# Editing a minibinder against an IPExxxVDY family protein

The target is an IPExxxVDY family protein from Chitinophagaceae.

Target sequence: MSKHKLDMGDLTENFFEDTRLLGLVAPVSDYQLCWHLNNELRFNFRNNPDITIPLKKKNLDTIFYFTVSECREQYSALAHYLYNNHFKGEYLLPDMKKLDYIWLMKGDTVSDDFINNLVEMVTELSCVRMVVELNPGTMKHKGNLIF

Starting minibinder: SRRERDLRLAKIYAAILIAFGDDGVRSRIRRENAEKAVELLRDHPDREVRLAAQVMEKALREHPGKTTVIVIPSDYGELRRQ

Co-folded model of the target and the binder:
Amino acid sequence: MSKHKLDMGDLTENFFEDTRLLGLVAPVSDYQLCWHLNNELRFNFRNNPDITIPLKKKNLDTIFYFTVSECREQYSALAHYLYNNHFKGEYLLPDMKKLDYIWLMKGDTVSDDFINNLVEMVTELSCVRMVVELNPGTMKHKGNLIF
Amino acid sequence: SRRERDLRLAKIYAAILIAFGDDGVRSRIRRENAEKAVELLRDHPDREVRLAAQVMEKALREHPGKTTVIVIPSDYGELRRQ
Repeated sequence: MSKHKLDMGDLTENFFEDTRLLGLVAPVSDYQLCWHLNNELRFNFRNNPDITIPLKKKNLDTIFYFTVSECREQYSALAHYLYNNHFKGEYLLPDMKKLDYIWLMKGDTVSDDFINNLVEMVTELSCVRMVVELNPGTMKHKGNLIF
Repeated sequence: SRRERDLRLAKIYAAILIAFGDDGVRSRIRRENAEKAVELLRDHPDREVRLAAQVMEKALREHPGKTTVIVIPSDYGELRRQ
């Protein structure tokens, strides 16, 4: 059994350790997307008002608050977080503006087979146009996803 | 209109493929959406958009089913820069 000691300078990289990330093109509200995920795919996403992402954009005096929906199964360590990439004309991930939602899976290992099946099922939802798996190793603004 | 919406969406799909082409990223799209996108973009004046349409067309040929997997070729970045 290996013992890991977290380096305070590595907190961002540790957050994304053993995670999987999806980007969705789904031009519907977060309420509608969650309804389809819950009703058709048996998730339990709920908007979590205790999780919001404050983001201060350059030269603006305003902080933008991005919403996050959360799904956590009772007998699973795996948590699902669905980030709305848009708020009042601003983007959580500004280099990925064409993605409407970011889906983070964290807390347990997710196999390639699980991801392939999930991506297929999600892409078949009528409100979802395209799904892309994202690589946190190449994401410039992934720190904006940490809460 | 329906055509304007389909063209806008087709350009979004192409833009995603263009943006992530160098990362070897996999994506999945409904077959009907990719077919519409190929039809609308195959003769687009922008070469990168035409290349993205060709990648989608390849996926449609190679991955049958209600949805299809778009696999970005390993030389996509080189092809784009030509």

Every structure and outcome here is computed, not measured, so changes in binding reflect how a prediction model rates each mutant's interface.

## 1. V25I

The binder's Val25 sits in a loop, resting against the target's Val132. What does one more carbon do here? The calculation rates V25I about the same, so the starting sequence remains the working design. Isoleucine only grazes target residues Val132 through Asn135, suggesting that the added bulk finds no pocket to fill.

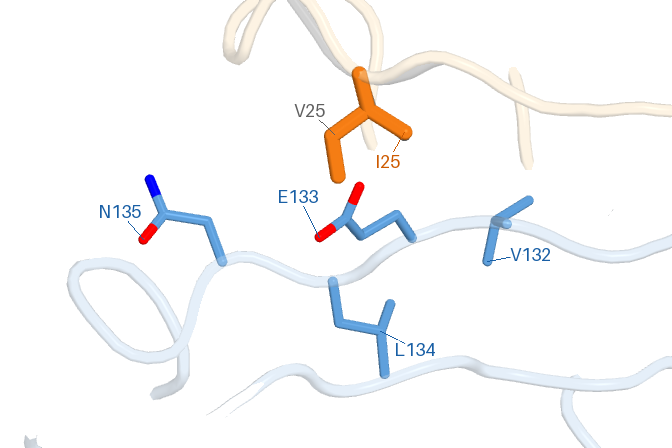
V25I beside target Val132, Glu133, Leu134 and Asn135, with the old side chain gray, the new one orange and target residues blue. The close-ups each come from a single predicted structure, whose polar contacts are dashed; the description keeps to bonds found in a majority of the models.

## 2. I16M

Ile16, in the binder's first helix, packs against target Lys98, Leu99 and Met130. Can flexible methionine take its place? I16M is strongly disfavored by the calculation. Methionine reaches the same three residues, but binder Leu17 loses contact with Met130, and binder Arg26 loses its backbone hydrogen bond to target Glu133. The compact, branched isoleucine may seat the helix better.

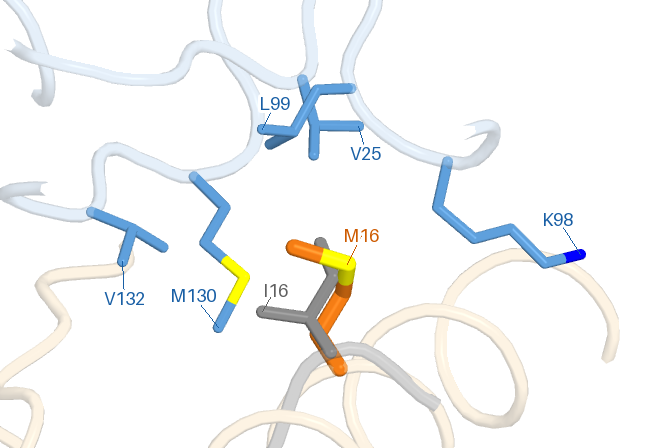
I16M with target Val25, Lys98, Leu99, Met130 and Val132.

## 3. F20L

Further along the helix, Phe20 lies against target Met96 and Leu134. Does this spot need a ring? The calculation is indifferent to F20L, and phenylalanine stays. Leucine settles on target Val132 instead, while binder Val25 loses that contact. This greasy patch appears to accept more than one hydrophobic shape.

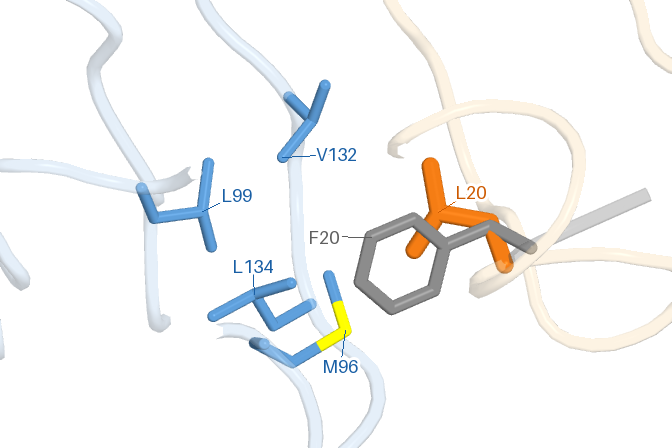
F20L among target Met96, Leu99, Val132 and Leu134.

## 4. R30N

Arg30, on the binder's first strand, hydrogen-bonds to the backbone of target Leu125 and Ser126 and leans on Ser126. Asparagine also donates hydrogen bonds, so is it equivalent? R30N is heavily disfavored, and the model can no longer place the binder with confidence. Asparagine probably lacks the reach and the multiple donors that arginine offers this target loop.

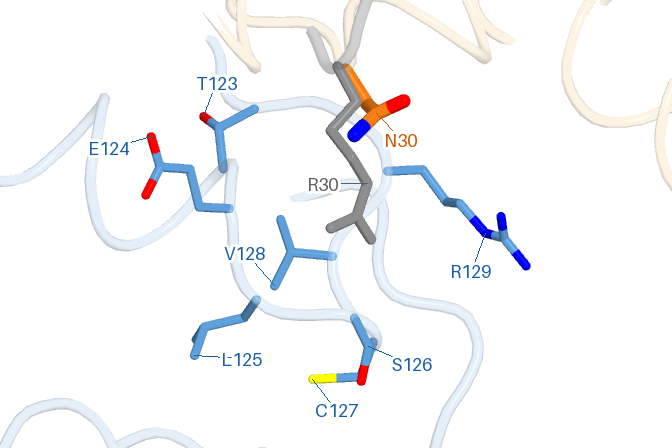
R30N, laid onto the earlier design's pose, beside target residues Thr123 through Arg129.

## 5. R26T

On the same strand, Arg26 makes both a backbone hydrogen bond and a salt bridge with target Glu133. It also hydrogen-bonds to target Asn116 and lies near the like-charged target Arg20. How does threonine, a common strand residue, compare? The calculation strongly disfavors R26T and finds no reliable binding arrangement. Threonine may be too short to cover this part of the target.

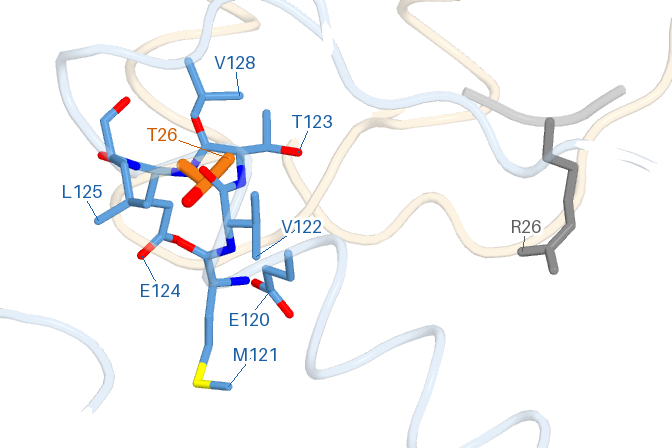
R26T, superposed on the earlier design's pose, with target residues Glu120 through Leu125 and Val128.

## 6. Y13W

Tyr13 extends from the first helix onto target Arg129 and Met130. What happens with a larger aromatic? Y13W is sharply disfavored, leaving the binder's position uncertain. There are no dependable contacts to interpret, though tyrosine's single ring may simply match the available space better.

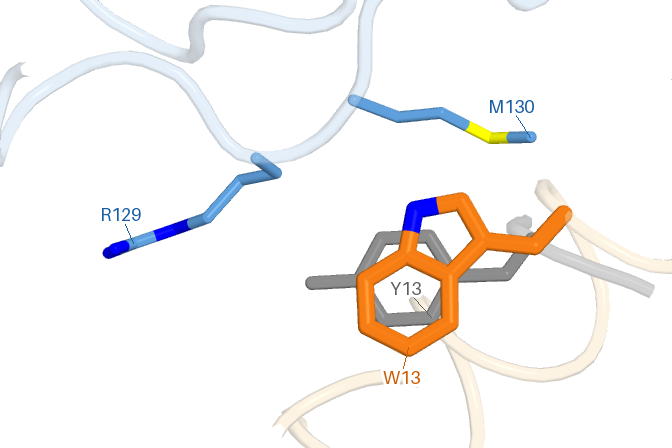
Y13W next to target Arg129 and Met130.

## 7. I29D

Ile29, on the first strand, only brushes target Thr123, Arg129 and Met130. Could aspartate make use of the nearby positive charge? The calculation comes down hard against I29D and yields no trustworthy complex. Isoleucine suits strands and aspartate does not, so the cost may lie in the binder's own structure.

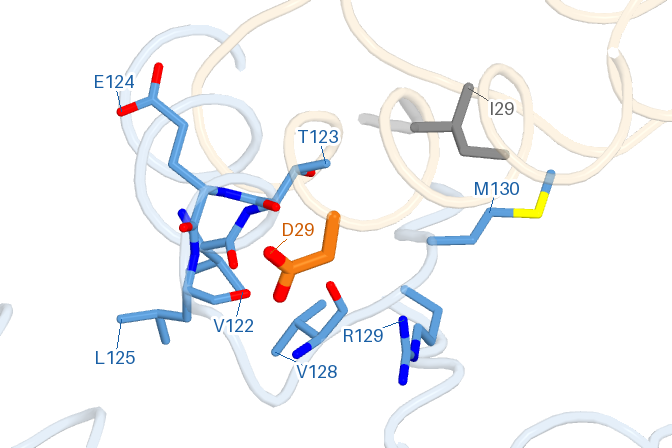
I29D, placed on the earlier design's pose, with target residues Val122 through Leu125 and Val128 through Met130.

## 8. L17Y

Leu17, in the first helix, touches target Met130. Methionine often packs well with aromatic rings, so what about tyrosine? L17Y is strongly disfavored. Tyrosine still meets Met130, and binder Phe20 even gains a contact with target Val132. The contacts do not explain the drop.

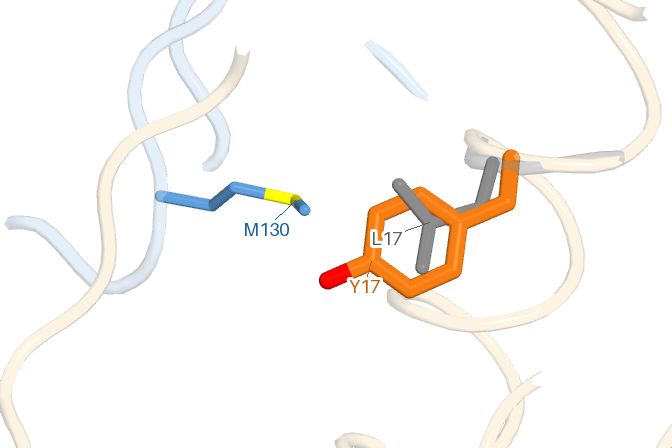
L17Y beside target Met130.

## 9. R26N

Return to Arg26, with its bonds to target Asn116 and Glu133. Does an amide side chain serve here? R26N is also disfavored by a wide margin, with no credible placement of the binder. Asparagine and threonine are both small, which hints that this site needs some bulk but does not establish a need for charge.

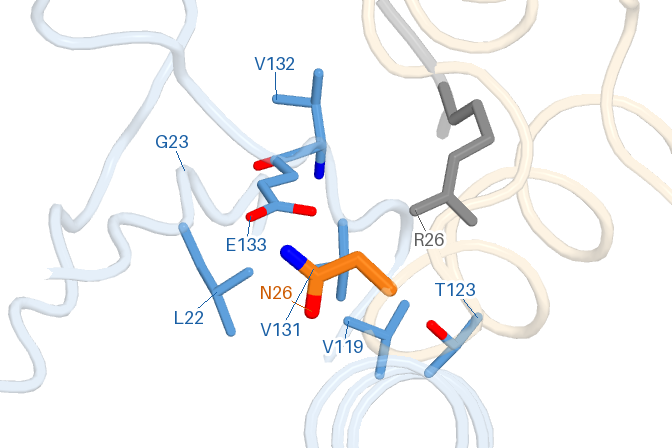
R26N, overlaid on the earlier design's pose, with target Leu22, Gly23, Val119, Thr123, Val131, Val132 and Glu133.

## 10. R28Y

From the middle of the first strand, Arg28 lies across Val119, Glu120 and Thr123 of a target helix, while its backbone pairs with target Val131. What comes of trading its charge for a ring? R28Y is favored by the calculation and becomes the working design.

Tyrosine keeps the backbone hydrogen bond and the packing on Val119 and Thr123, and exchanges Glu120 for contact with Val131. A broad ring probably suits this largely nonpolar surface between helix and strand better than a charged chain does. Other contacts shift too: binder Phe20 reaches target Leu99, and binder Val25 reaches target Leu134.

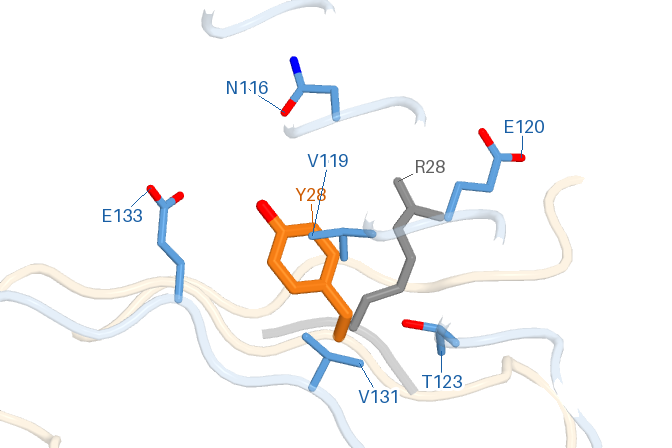
R28Y with target Asn116, Val119, Glu120, Thr123, Val131 and Glu133.

## 11. R30Y

With Tyr28 in place, Arg30 hydrogen-bonds to the backbone of target Thr123, Leu125 and Val128 and packs against Thr123. Does the same exchange carry over to this arginine? The calculation disfavors R30Y. The ring rests on target Glu124, but the hydrogen bonds disappear. Exposed backbone carbonyls likely gain more from arginine's donors than from a flat surface.

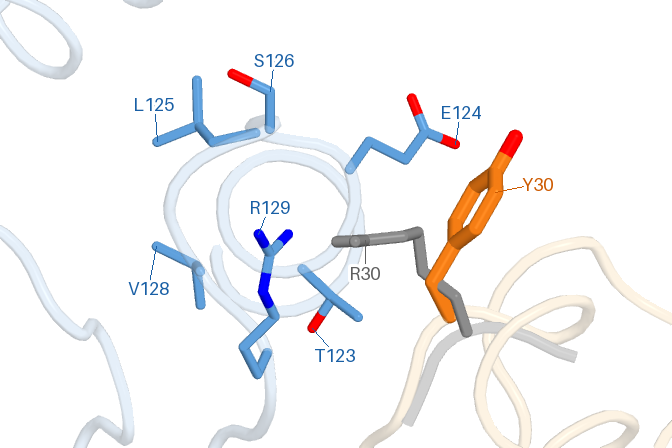
R30Y near target Thr123, Glu124, Leu125, Ser126, Val128 and Arg129.

## 12. S27I

Ser27, also on the first strand, makes only glancing contact with target Met130, Val131 and Val132. What does isoleucine do among these hydrophobic neighbors? S27I is disfavored. It does pack on Met130 and Val132, but binder Phe20 loses target Leu99, and binder Val25 loses target Glu133 and Leu134. The extra bulk may push neighboring parts of the binder out of place.

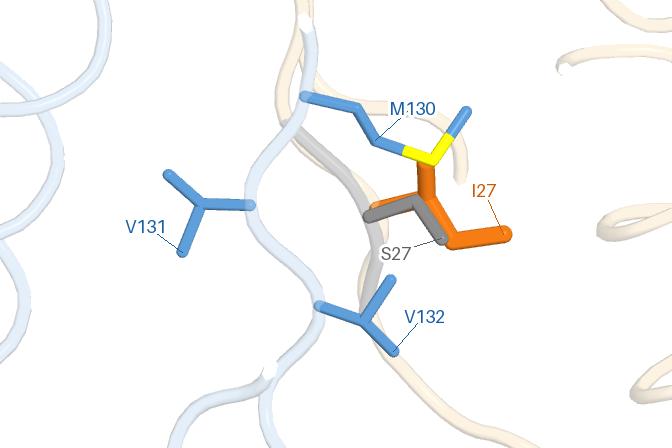
S27I alongside target Met130, Val131 and Val132.

## 13. A19E

Ala19, in the first helix, has no consistent contact with the target. Does putting glutamate there matter? The calculation favors A19E, and the working design now carries R28Y/A19E.

Glutamate merely skims target Asp95, itself negatively charged. Meanwhile binder Val25 loses target Val132, binder Ile29 loses target Met130, and binder Tyr13 drops a hydrogen bond to the backbone of target Arg129. These contacts do not account for the gain, which may be an indirect effect on the helix or on overall charge.

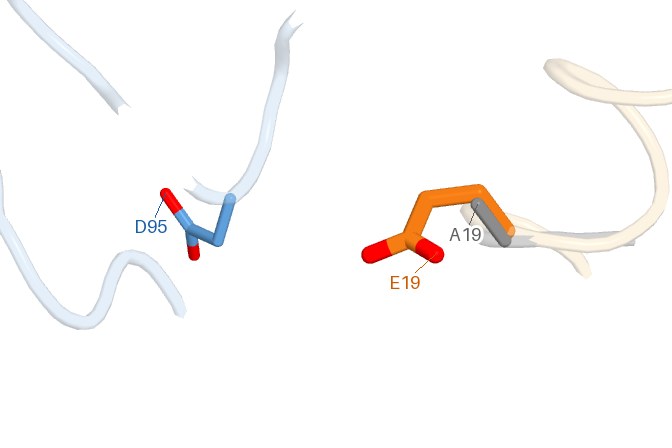
A19E near target Asp95.

## 14. R30V

Arg30 still bonds to the backbone of target Thr123, Leu125 and Val128. It now packs on both Thr123 and Glu124, and sits near the positive target Arg129. Is it worth swapping that charge for a strand-friendly valine? R30V is disfavored by the calculation. Valine hardly reaches Thr123, and its side chain cannot form hydrogen bonds. Their loss seems to outweigh any relief from repulsion.

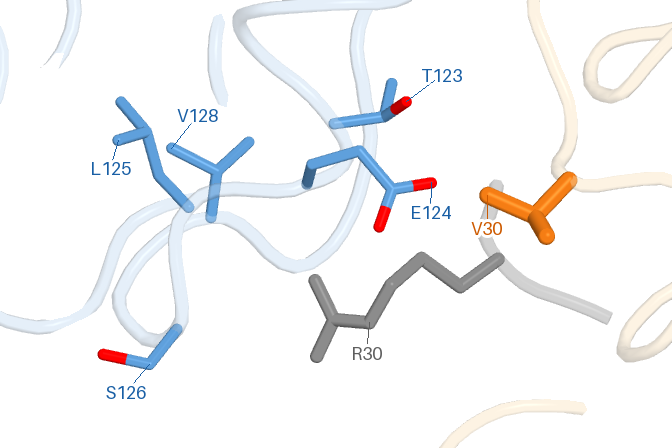
R30V with target Thr123, Glu124, Leu125, Ser126 and Val128.

## 15. R30Y

Tyrosine again replaces Arg30 and its bonds to the target backbone, this time with Glu19 present. Does the background change the answer? Here R30Y is strongly disfavored. The ring only grazes target Thr123, and binder Thr68 loses its hydrogen bond to target Glu124. Asparagine, valine and tyrosine all fall short, which points to arginine's combination of length and hydrogen-bond donors.

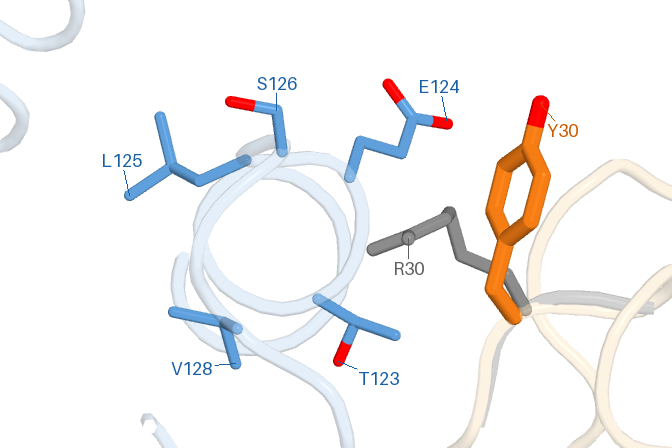
R30Y beside target Thr123, Glu124, Leu125, Ser126 and Val128.

## 16. L9V

Leu9, early in the first helix, packs against target Arg129. Is a shorter hydrophobic side chain enough? The calculation disfavors L9V. Valine still touches Arg129, but binder Ile12 loses the target's Val25. Shorter reach and valine's weaker taste for helices could both loosen this end of the interface.

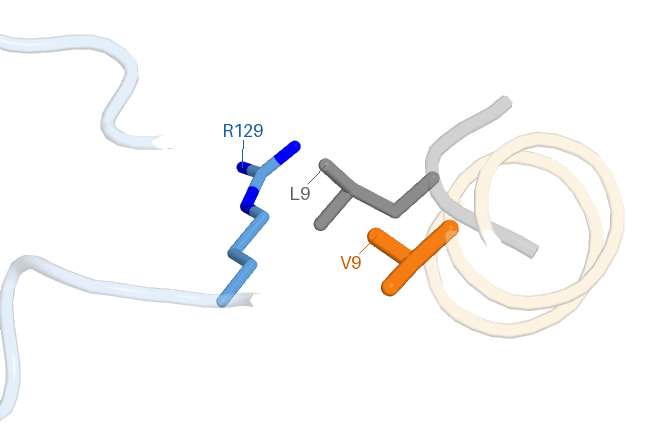
L9V next to target Arg129.

## 17. I29N

Ile29 now has just faint contact with target Thr123 and Arg129. How does a polar replacement fare without aspartate's charge? I29N is heavily disfavored. Asparagine packs on target Met130, but binder Leu17 loses that residue and binder Phe20 loses target Val132. Since both polar substitutions fare poorly, isoleucine plausibly holds the strand in shape, even though it touches little of the target.

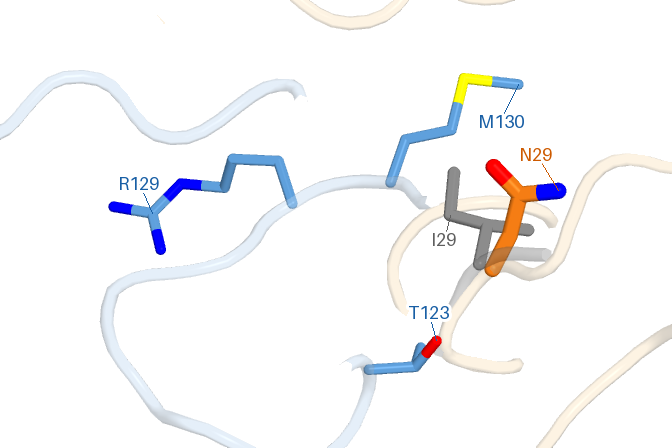
I29N with target Thr123, Arg129 and Met130.

## 18. Y13D

Tyr13 continues to lie against target Arg129 and Met130. What if aspartate offers that arginine an opposite charge? Y13D is disfavored by the calculation. A salt bridge does form and contact with Met130 persists, but binder Ile12 loses target Val25 and Lys98. With both a larger and a smaller residue rated lower, tyrosine's fit appears to matter more than a charge pair.

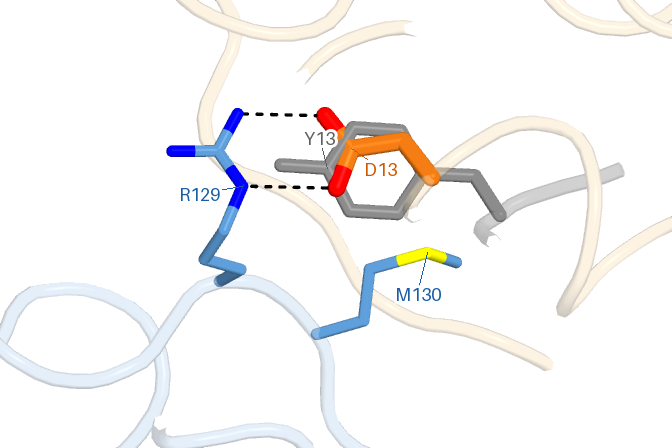
Y13D beside target Arg129 and Met130.

## 19. R26H

In the working design, Arg26 retains only its backbone hydrogen bond to target Glu133. What does histidine do in its place? The calculation sees little difference with R26H, so arginine stays. Histidine preserves the backbone bond, suggesting that a salt bridge is not required here. It may supply bulk that threonine and asparagine lack, although those are tested on the starting sequence, where arginine's side chain does more.

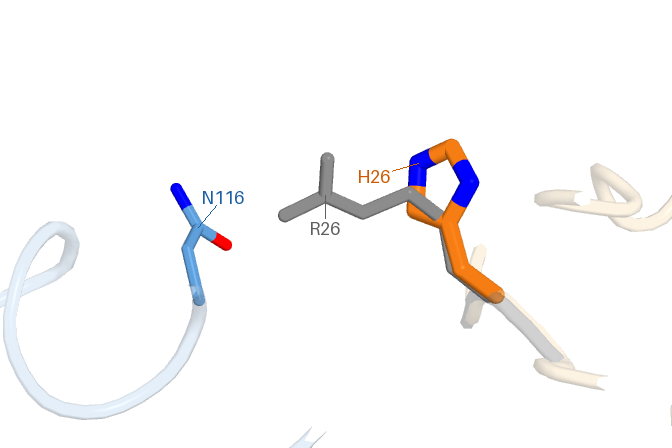
R26H near target Asn116.

## What this target wants from a binder

The best design overall carries R28Y/A19E, and the calculation favors it over the start by a large margin, with a confidently predicted interface.

Final minibinder: SRRERDLRLAKIYAAILIEFGDDGVRSYIRRENAEKAVELLRDHPDREVRLAAQVMEKALREHPGKTTVIVIPSDYGELRRQ

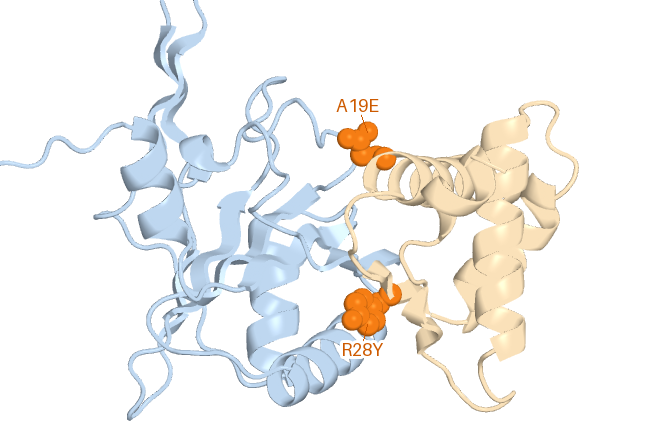
The final complex, with the target pale blue, the binder pale orange and the side chains that differ from the start as orange spheres.

The predictions favor a binder strand that pairs with the target's backbone, position 26 with Glu133 and position 28 with Val131. Position 28 does better with tyrosine, covering target Val119, Thr123 and Val131. Position 30 prefers arginine, which hydrogen-bonds to the target backbone at Thr123, Leu125 and Val128. Position 26 accepts arginine or histidine, while position 27 does better with small serine and position 29 with hydrophobic isoleucine.

On the binder's helix, the predictions favor keeping Leu9, Tyr13, Ile16 and Leu17 against the surface formed by target Lys98, Arg129 and Met130. Binder positions 20 and 25 tolerate modest hydrophobic swaps, and glutamate is favored at 19 for reasons that remain unclear.

The calculation argues against short polar residues at binder positions 26, 29 and 30, larger rings at 13 and 17, and added bulk at 27. A new contact or salt bridge is no assurance of stronger predicted binding, especially when neighboring packing is lost along the way.